Redesigning an antibody against a Quillaja saponaria B3 domain protein

The target is a B3 domain-containing protein from Quillaja saponaria: MSTKIIIFKKKLSYADVKHKLHLPSRPQKKYLPQIAERCNYVDFDVQYGDEQNKHTFRLKLRYGISDPYKRAVISRGWRQVARDKGFREGDELIFYKVEGDCVNFKFEVLRKMMFFGQEIWGTCLGA

The starting binder is an antibody Fv: VH: QVQLVQSGGEVKKPGASVKVSCKASGYDVLNLLISWVRQAPGQGLEWMGWIYLKSGATNYEQKFQGRVTMTTDTSTGTAYMELRSLTSDDTAVYYCARIHVYPVGDDVYLIIDVWGQGTTVTVSS VL: DIQLTQSPDSLAVSLGERATINCKSSQSFVYSSSGKSYFAWYQQKPGQPPKLLIYWDSTLYSGVPDRFSGSGSGTDFTLTISSLQAEDVAVYYCQQEDDGTFTFGGGTKVDIK

Folding the sequences together gives this model.
């Protein structure tokens, strides 16, 4: 049985959707992509939900602050995926790994919908 | 990851009813649509309907309207499908499966992606 | 009421060769700004439940080898296996979703020649 290791969750802001994904203040840092000494960014591959294809994102830290992850952003490829998947302000993003998979990162963006009179959360697929 | 485990096979007489269970386990199991699909021996797949596990809301295929009842037990994460007035034409493997719900713009797309192991129901005269 | 017609009913393909399976819908459904259709492909081996291969006409499901691909538009859809492997011997089903309902094709059996 595979378990999700949630690295962070957040509600997407307008800036997240239109520009760069801003990390929340308290991610599970030990599970984030590792950054080489004296570097302030790393490029990493990520899968969206159950899709086989991978995207490459950039995690960029804030140089010179005591907690460099506090104001970190994810960019490079993010904006294109946000447009292609139709992400909106207010959608819920989950960034995670699967237990036992130390290489692959995953994320999903969920929207609350009314479907046949019921509230249901669905993974955004397209615009 | 969601897993679906179904009840064991059954032998029924014409005119009887059968109730098959499907226990969902994994992350967020109550936010699941569970589809029921059957397959007669040597035949293709036939969609019967789905149920939303959390609320019990249903959508039945027209062919089965009036003969099928789908229900849920939210305390156990279990979906049930009951088929009444059985005939030999109802002999089949009955699958439950997760429907994954996807917003696509302002529209909704449904995908059957995770399947249970199947339950064989044999209706013999 | 949608009907899906698969062709051929069966085919035999040599190992490493291309297998092509066609599916035709009785109704053209153009619904999405992307122009993609709510179309999927499933693989079923004897004694096993179906497994999802392709959804949203061409999107590969996680864990599915990239030798599988889907294409098509309008009413005509195709599943391609670019280099058939022994483990690809199975029955393949197309499936269309419309407004909360599902229709499956009749299946195409793929064997090793």
């Amino acid at each position: 049985m595979s378990t999700k290791i949630i690295i962070f969750k957040k509600k997407l802001s307008y800036a997240d959707v239109k520009h760069k994904l801003h990390l929340p203040s308290r991610p599970q840092k030990k599970y984030l992509p590792q950054i080489a000494e004296r570097c302030n960014y790393v490029d990493f591959d990520v899968q969206y939900g159950d899709e086989q294809n991978k995207h490459t994102f950039r995690l960029k830290l804030r140089y010179g602050i005591s907690d460099p992850y506090k104001r970190a952003v994810i960019s490079r490829g993010w904006r294109q995926v946000a447009r292609d998947k139709g992400f909106r302000e207010g959608d819920e993003l989950i960034f995670y790994k699967v237990e036992g998979d130390c290489v692959n990162f995953k994320f999903e963006v969920l929207r609350k919908m009314m479907f046949f009179g019921q509230e249901i959360w669905g993974t955004c697929l397209g615009a | 990851q969601v897993q679906l485990v179904q009840s064991g096979g059954e032998v029924k007489k014409p005119g009887a009813s059968v109730k098959v269970s499907c226990k969902a386990s994994g992350y967020d199991v109550l936010n699941l649509l569970i589809s029921w699909v059957r397959q007669a021996p040597g035949q293709g797949l036939e969609w019967m309907g789905w149920i939303y596990l959390k609320s019990g809301a249903t959508n039945y295929e027209q062919k089965f309207q009036g003969r099928v009842t789908m229900t849920t037990d939210t305390s156990t994460g279990t979906a049930y499908m009951e088929l009444r007035s059985l005939t030999s034409d109802d002999t089949a493997v009955y699958y439950c499966a997760r429907i994954h719900v996807y917003p696509v713009g302002d529209d909704v797309y449904l995908i059957i992606d995770v399947w249970g192991q199947g339950t064989t129901v044999t209706v013999s005269s | 009421d949608i009907q899906l017609t698969q062709s051929p009913d069966s085919l035999a393909v040599s190992l490493g060769e291309r297998a092509t399976i066609n599916c035709k819908s009785s109704q053209s459904f153009v619904y999405s700004s992307s122009g993609k259709s709510y179309f999927a492909w499933y693989q079923q081996k004897p004694g096993q439940p179906p497994k999802l291969l392709i959804y949203w006409d061409s999107t590969l499901y996680s864990g599915v080898p990239d030798r599988f691909s889907g294409s098509g538009s309008g009413t005509d859809f195709t599943l391609t296996i670019s280099s058939l492997q022994a483990e690809d011997v199975a029955v393949y089903y197309c499936q269309q979703e419309d407004d909360g309902t599902f229709t499956f094709g009749g299946g195409t059996k793929v064997d090793i020649k």

The site centers on the target's C-terminal strands and tail. The heavy chain (HC) lies against F115, F116, Q118 and I120, with CDR-H3 running alongside G122 through A127. The light chain (LC) meets the tail and a loop carrying D50, E51 and Q52. Binder residues always carry HC or LC, the rest are the target's, and numbering is sequential along each chain. All structures here are models, and their effects on binding are computed rather than measured.

LC T59, in CDR-L2, rests against E51. If the binder carries LC T59K, is binding predicted to get stronger? No, it is predicted to weaken. The lysine reaches L125 and hydrogen-bonds to the G126 backbone instead of pairing with E51. CDR-H3 loses contacts with those same tail residues, so the lysine may be competing with it. The threonine stays.

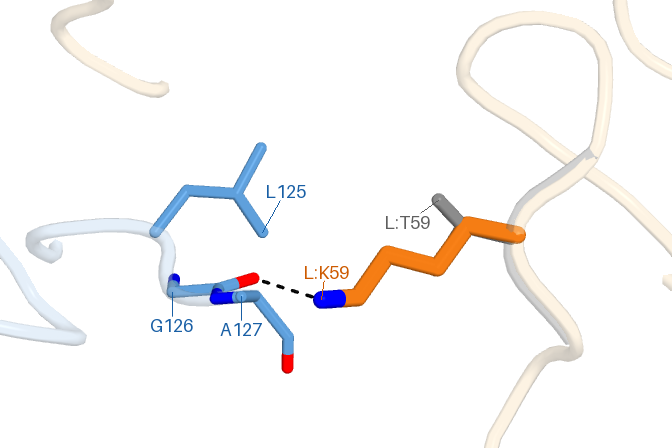
LC T59K near L125, G126 and A127, with the old binder laid onto the new pose, the old side chain gray, the new one orange and target residues blue. Only one of the repeated predictions is pictured each time, with dashes for its possible hydrogen bonds; a bond that most other predictions lack is treated as absent in the text.

HC L33 packs against F115 and I120, and HC A57 against Q118. Does a design with HC L33R and HC A57N improve on the best design so far? No, predicted binding declines sharply. The model cannot place this binder reliably, leaving no contacts to read. A charge in a hydrophobic patch is a plausible culprit, but the replacements are not tested apart. Both are dropped.

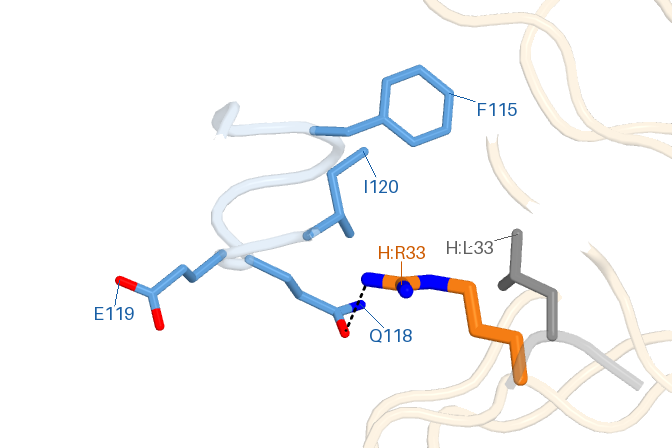
HC L33R with F115, Q118, E119 and I120.

HC Y52 touches Q118 and I120 and hydrogen-bonds to the E119 backbone, while HC V104 lies on L125 and G126. Do HC Y52N and HC V104I weaken or strengthen the grip? They are predicted to strengthen it, and both are kept. The asparagine only grazes Q118, the isoleucine keeps the valine's partners, and HC N59 now meets F116. Extra hydrophobic surface may suit L125, or losing the ring may let CDR-H2 settle, but neither replacement can claim the credit alone.

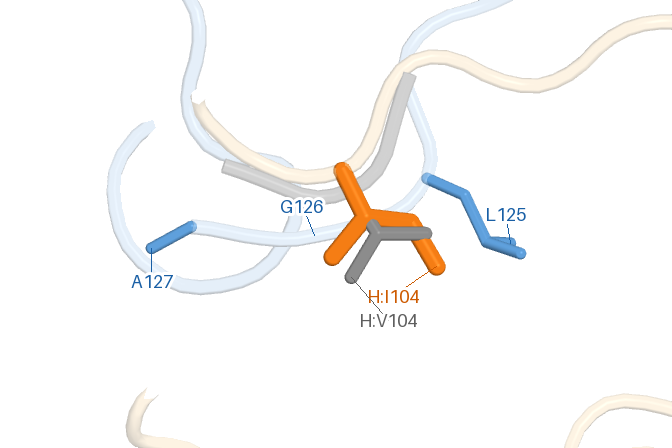
HC V104I with L125, G126 and A127.

HC I104 now covers L125 and G126, and HC L110 sits against F115. Are HC I104K and HC L110F a gain-of-affinity pair? No, they reduce predicted affinity and are discarded. The lysine leaves L125 and just brushes G126 and A127. The phenylalanine still meets F115, but the binder shifts, and HC W50 loses F115 and F116. Either a charge beside L125 or crowding at F115 could be responsible.

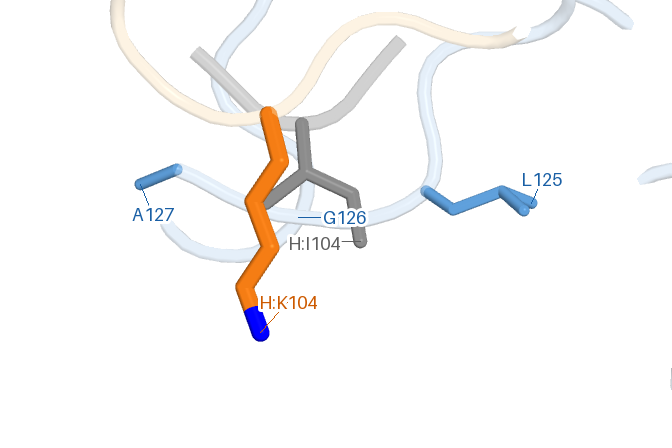
HC I104K with L125, G126 and A127.

HC L30, in CDR-H1, packs against the target's L110 and W121. How does HC L30R look for binding? Promising: predicted binding improves, and the arginine is carried forward. It gives up L110 but stays on W121 and forms a salt bridge with E92. Arginine probably suits this spot because it can lie along an aromatic ring while its tip reaches an acid.

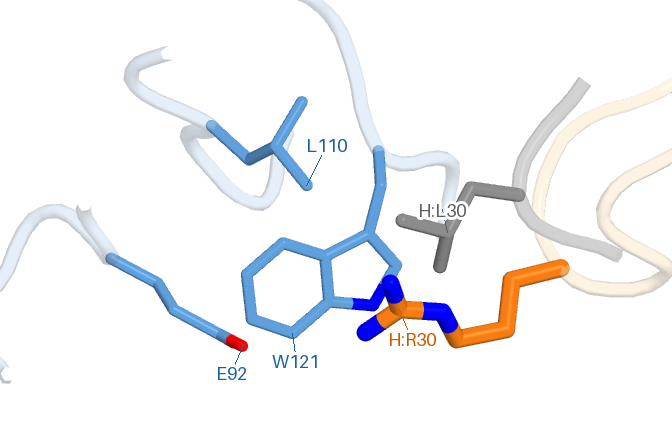
HC L30R with E92, L110 and W121.

HC P103 nestles among R111, M113, G122, T123 and C124, with a backbone hydrogen bond to L125. If the binder carries HC P103A, should it bind more strongly? Yes, the model favors it, and the alanine joins the best design so far. It loses some packing but bonds to the backbones of both T123 and L125. Proline has no amide hydrogen to donate, so alanine likely lets CDR-H3 pair more fully with the target's strand.

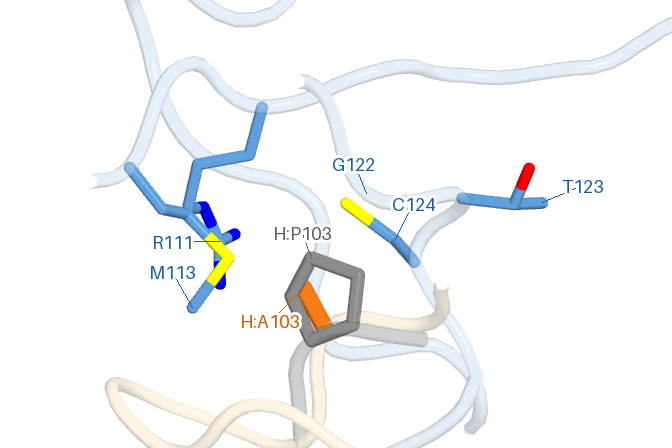
HC P103A with R111, M113, G122, T123 and C124.

HC H100 hydrogen-bonds to T123, and LC T59 still touches E51. Compared with the best design so far, do HC H100R and LC T59K improve binding? Yes, predicted binding improves, and both are adopted. The arginine forms salt bridges with D50 and E108. This time the lysine pairs with E51 and touches L125, though it sits near the positive K85. Better charge matching may explain the gain, but the shares are unclear, and the lysine's earlier showing suggests that its value depends on its surroundings.

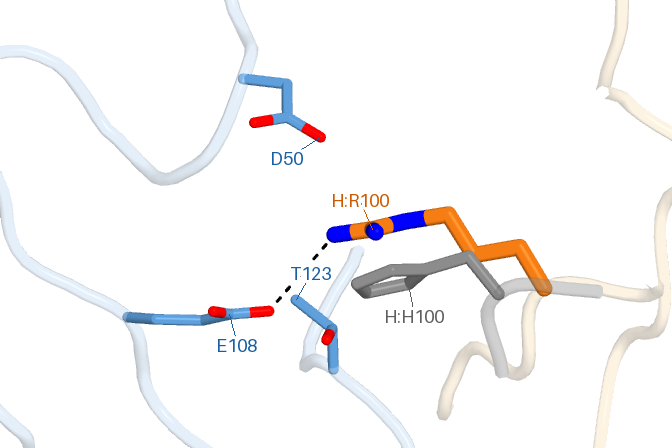
HC H100R with D50, E108 and T123.

HC Y102 lies against T123 and L125, and HC A103 bonds to their backbones. Do HC Y102F and HC A103P weaken or strengthen the grip? They are predicted to weaken it greatly, so neither is kept. The phenylalanine retains the tyrosine's packing, while the proline forfeits the bond to T123. That points toward the proline, although this design cannot rule out a cost from the missing hydroxyl.

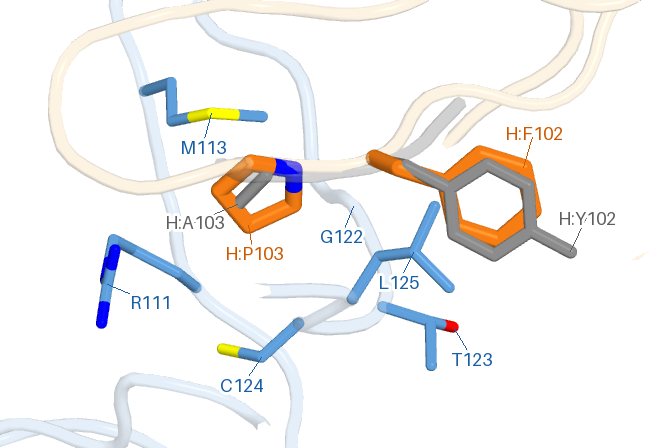
HC A103P and HC Y102F with R111, M113 and G122 through L125.

HC I104 packs against L125, whereas LC S32 has no lasting contact with the target. Do HC I104P and LC S32N bring a gain in affinity? No, predicted affinity falls, and both are set aside. The proline still touches L125 and the asparagine finds no steady partner, but neighboring HC G105 loses its backbone bond to G126. The rigid ring may bend the loop away from that pairing, though its effect is not isolated.

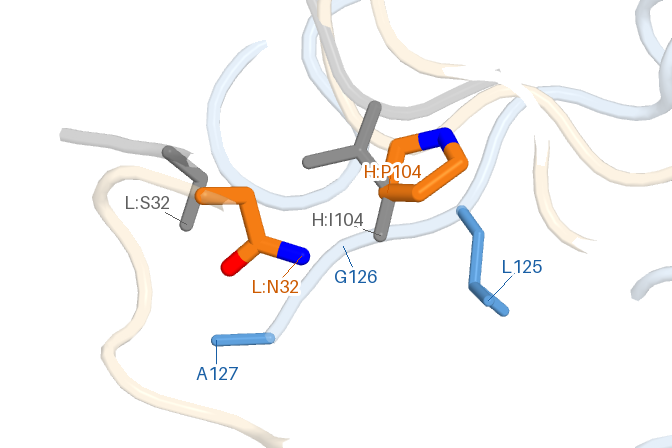
HC I104P and LC S32N, shown with L125, G126 and A127.

HC Y109 also leans on L125. How does HC Y109P look for binding? Poor: predicted binding deteriorates, and the tyrosine remains. Proline makes no stable target contact, and the bonds from HC G105 to G126 and HC N31 to W121 disappear. The replacement probably both uncovers L125 and disturbs the shape of CDR-H3.

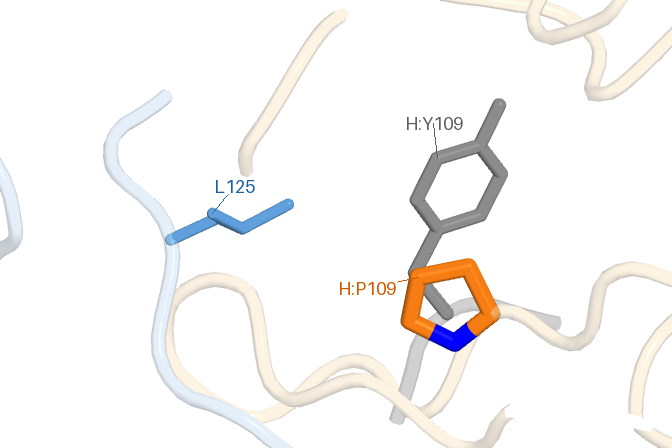
HC Y109P with L125.

HC A103 packs against R111, M113 and G122 while bonding to the T123 and L125 backbones. If the binder carries HC A103P alone, is stronger binding expected? No, it is expected to be far weaker, so the alanine stays. Proline touches more of the target, including C124, yet again loses the bond to T123. This replacement is enough for a large loss without HC Y102F, suggesting that backbone pairing matters more here than added packing.

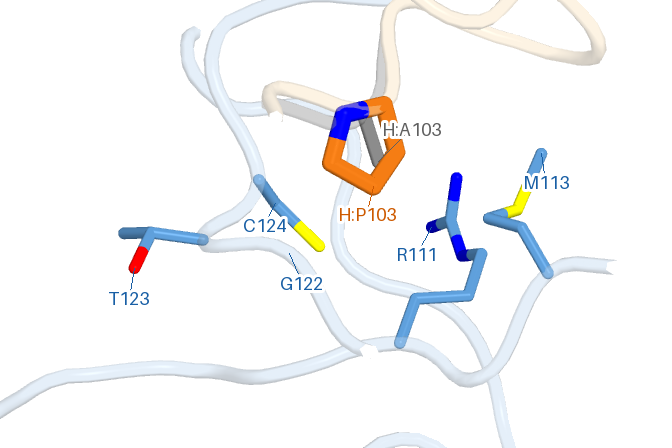
HC A103P with R111, M113, G122, T123 and C124.

HC R30 pairs with E92 and rests on W121, close to the positive K9. LC S62 hydrogen-bonds to Q52 and the D50 backbone. Do HC R30V and LC S62L improve on the best design so far? No, predicted binding is on a par, and neither is adopted. The valine packs against L110 and W121, and the leucine against D50 and Q52. New packing and relief from K9 may offset the lost polar bonds, or one replacement may mask the other.

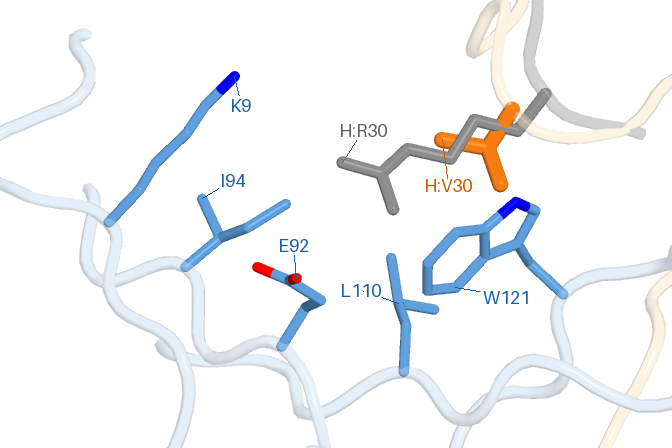
HC R30V with K9, E92, I94, L110 and W121.

LC W56 presses against L125. Does LC W56Y weaken or strengthen the grip? Neither: the predicted grip is essentially unchanged, and the tryptophan is retained. Tyrosine meets the same leucine, suggesting that either aromatic ring provides enough cover.

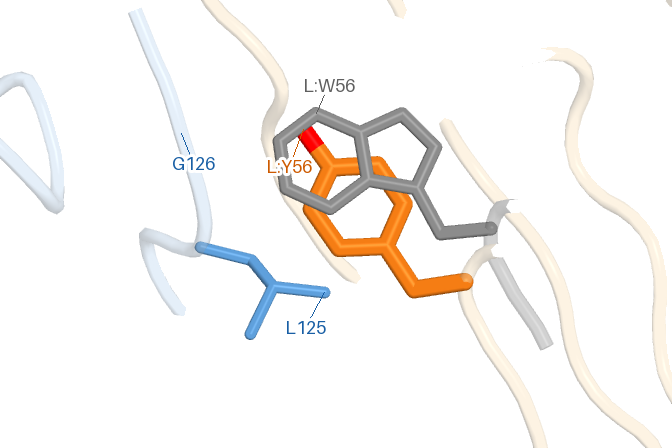
LC W56Y with L125 and G126.

HC A57 touches Q118. Is HC A57V a gain-of-affinity replacement? No, predicted affinity stays about level, so the alanine remains. Valine also touches Q118, while HC N52 gains contact with that glutamine and HC S55 loses its packing there. The contacts seem to be redistributed with little net benefit.

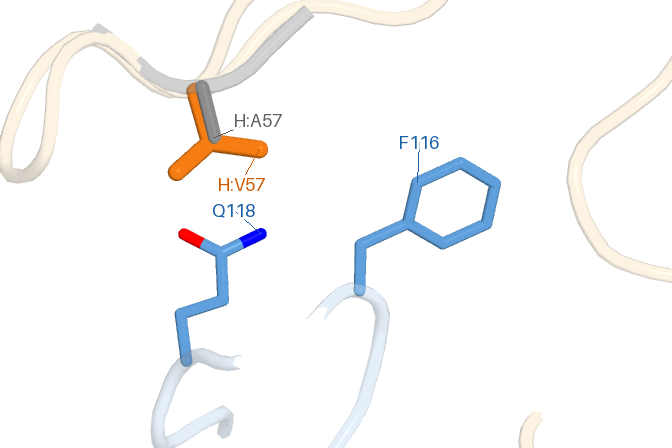
HC A57V with F116 and Q118.

HC G105 uses its backbone to bond with R111 and G126, and HC V108 packs against M113 and F115. How do HC G105Y and HC V108Y look for binding? Very poor: predicted binding falls steeply, and both are rejected. HC Y108 keeps the valine's partners, and HC Y105 holds R111 but loses G126. The loop may need glycine's flexibility or lack room for the rings, and this design cannot separate those causes.

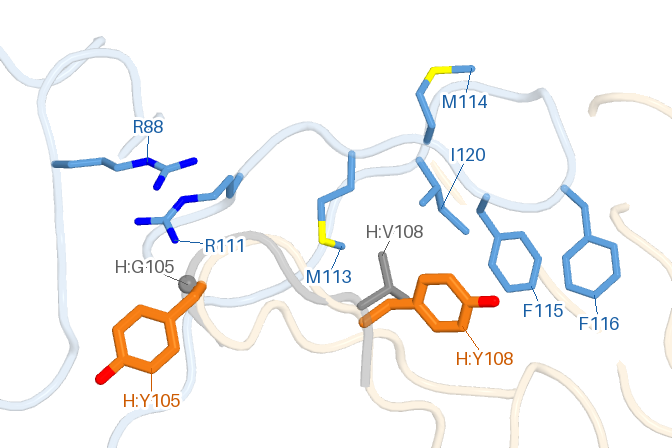
HC V108Y and HC G105Y with R88, R111, M113 through F116, and I120.

HC R100 forms salt bridges with D50 and E108. If the binder carries HC R100A, is binding predicted to get stronger? No, it is predicted to stay about the same, and the arginine is left in place. Alanine has no persistent target contact, so those bridges appear dispensable, perhaps because pairing the charges scarcely repays stripping away their water. The earlier gain from HC H100R with LC T59K therefore cannot simply be credited to them.

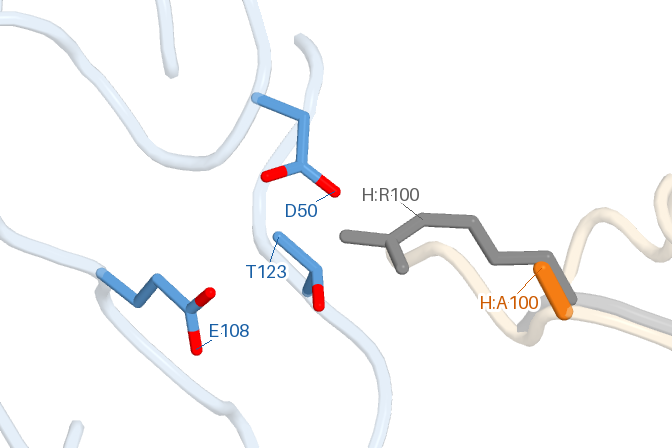
HC R100A with D50, E108 and T123.

The best design overall carries HC L30R, HC Y52N, HC H100R, HC P103A, HC V104I and LC T59K. It has a confidently modelled interface and is predicted to bind far better than the starting antibody.

Its sequence is: VH: QVQLVQSGGEVKKPGASVKVSCKASGYDVRNLLISWVRQAPGQGLEWMGWINLKSGATNYEQKFQGRVTMTTDTSTGTAYMELRSLTSDDTAVYYCARIRVYAIGDDVYLIIDVWGQGTTVTVSS VL: DIQLTQSPDSLAVSLGERATINCKSSQSFVYSSSGKSYFAWYQQKPGQPPKLLIYWDSKLYSGVPDRFSGSGSGTDFTLTISSLQAEDVAVYYCQQEDDGTFTFGGGTKVDIK

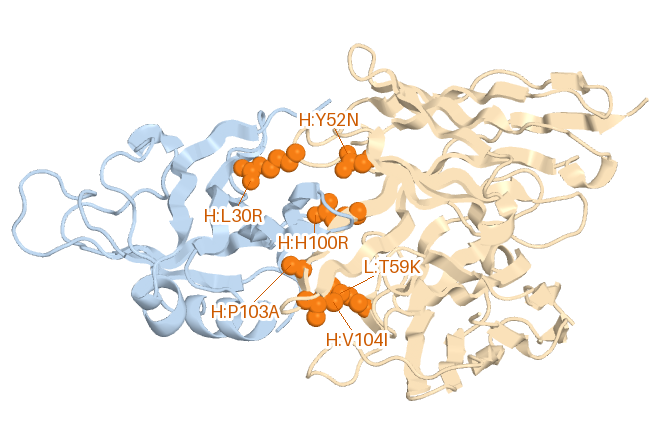
The whole final complex, with the target pale blue, the binder pale orange and side chains that differ from the start as orange spheres.

The predictions favor a binder whose CDR-H3 pairs backbone to backbone with T123, L125 and G126. The clearest preference is alanine over proline at HC 103, and the favored loop keeps glycine at HC 105. L125 is best served by hydrophobic cover, with isoleucine at HC 104, tyrosines at HC 102 and HC 109, and either tryptophan or tyrosine at LC 56. The patch of M113, F115, F116 and I120 is met by nonpolar HC L33, HC W50, HC V108 and HC L110.

Charges have more conditional support. Arginine beats leucine at HC 30, beside E92 and W121, but may not be the only solution. Lysine at LC 59 appears in a favored design where it reaches E51, and arginine at HC 100 is optional. The predictions argue against proline at HC 103 or HC 109. On the less direct evidence of paired replacements, they also discourage lysine or proline at HC 104, arginine at HC 33, and added bulk at HC 105, HC 108 or HC 110.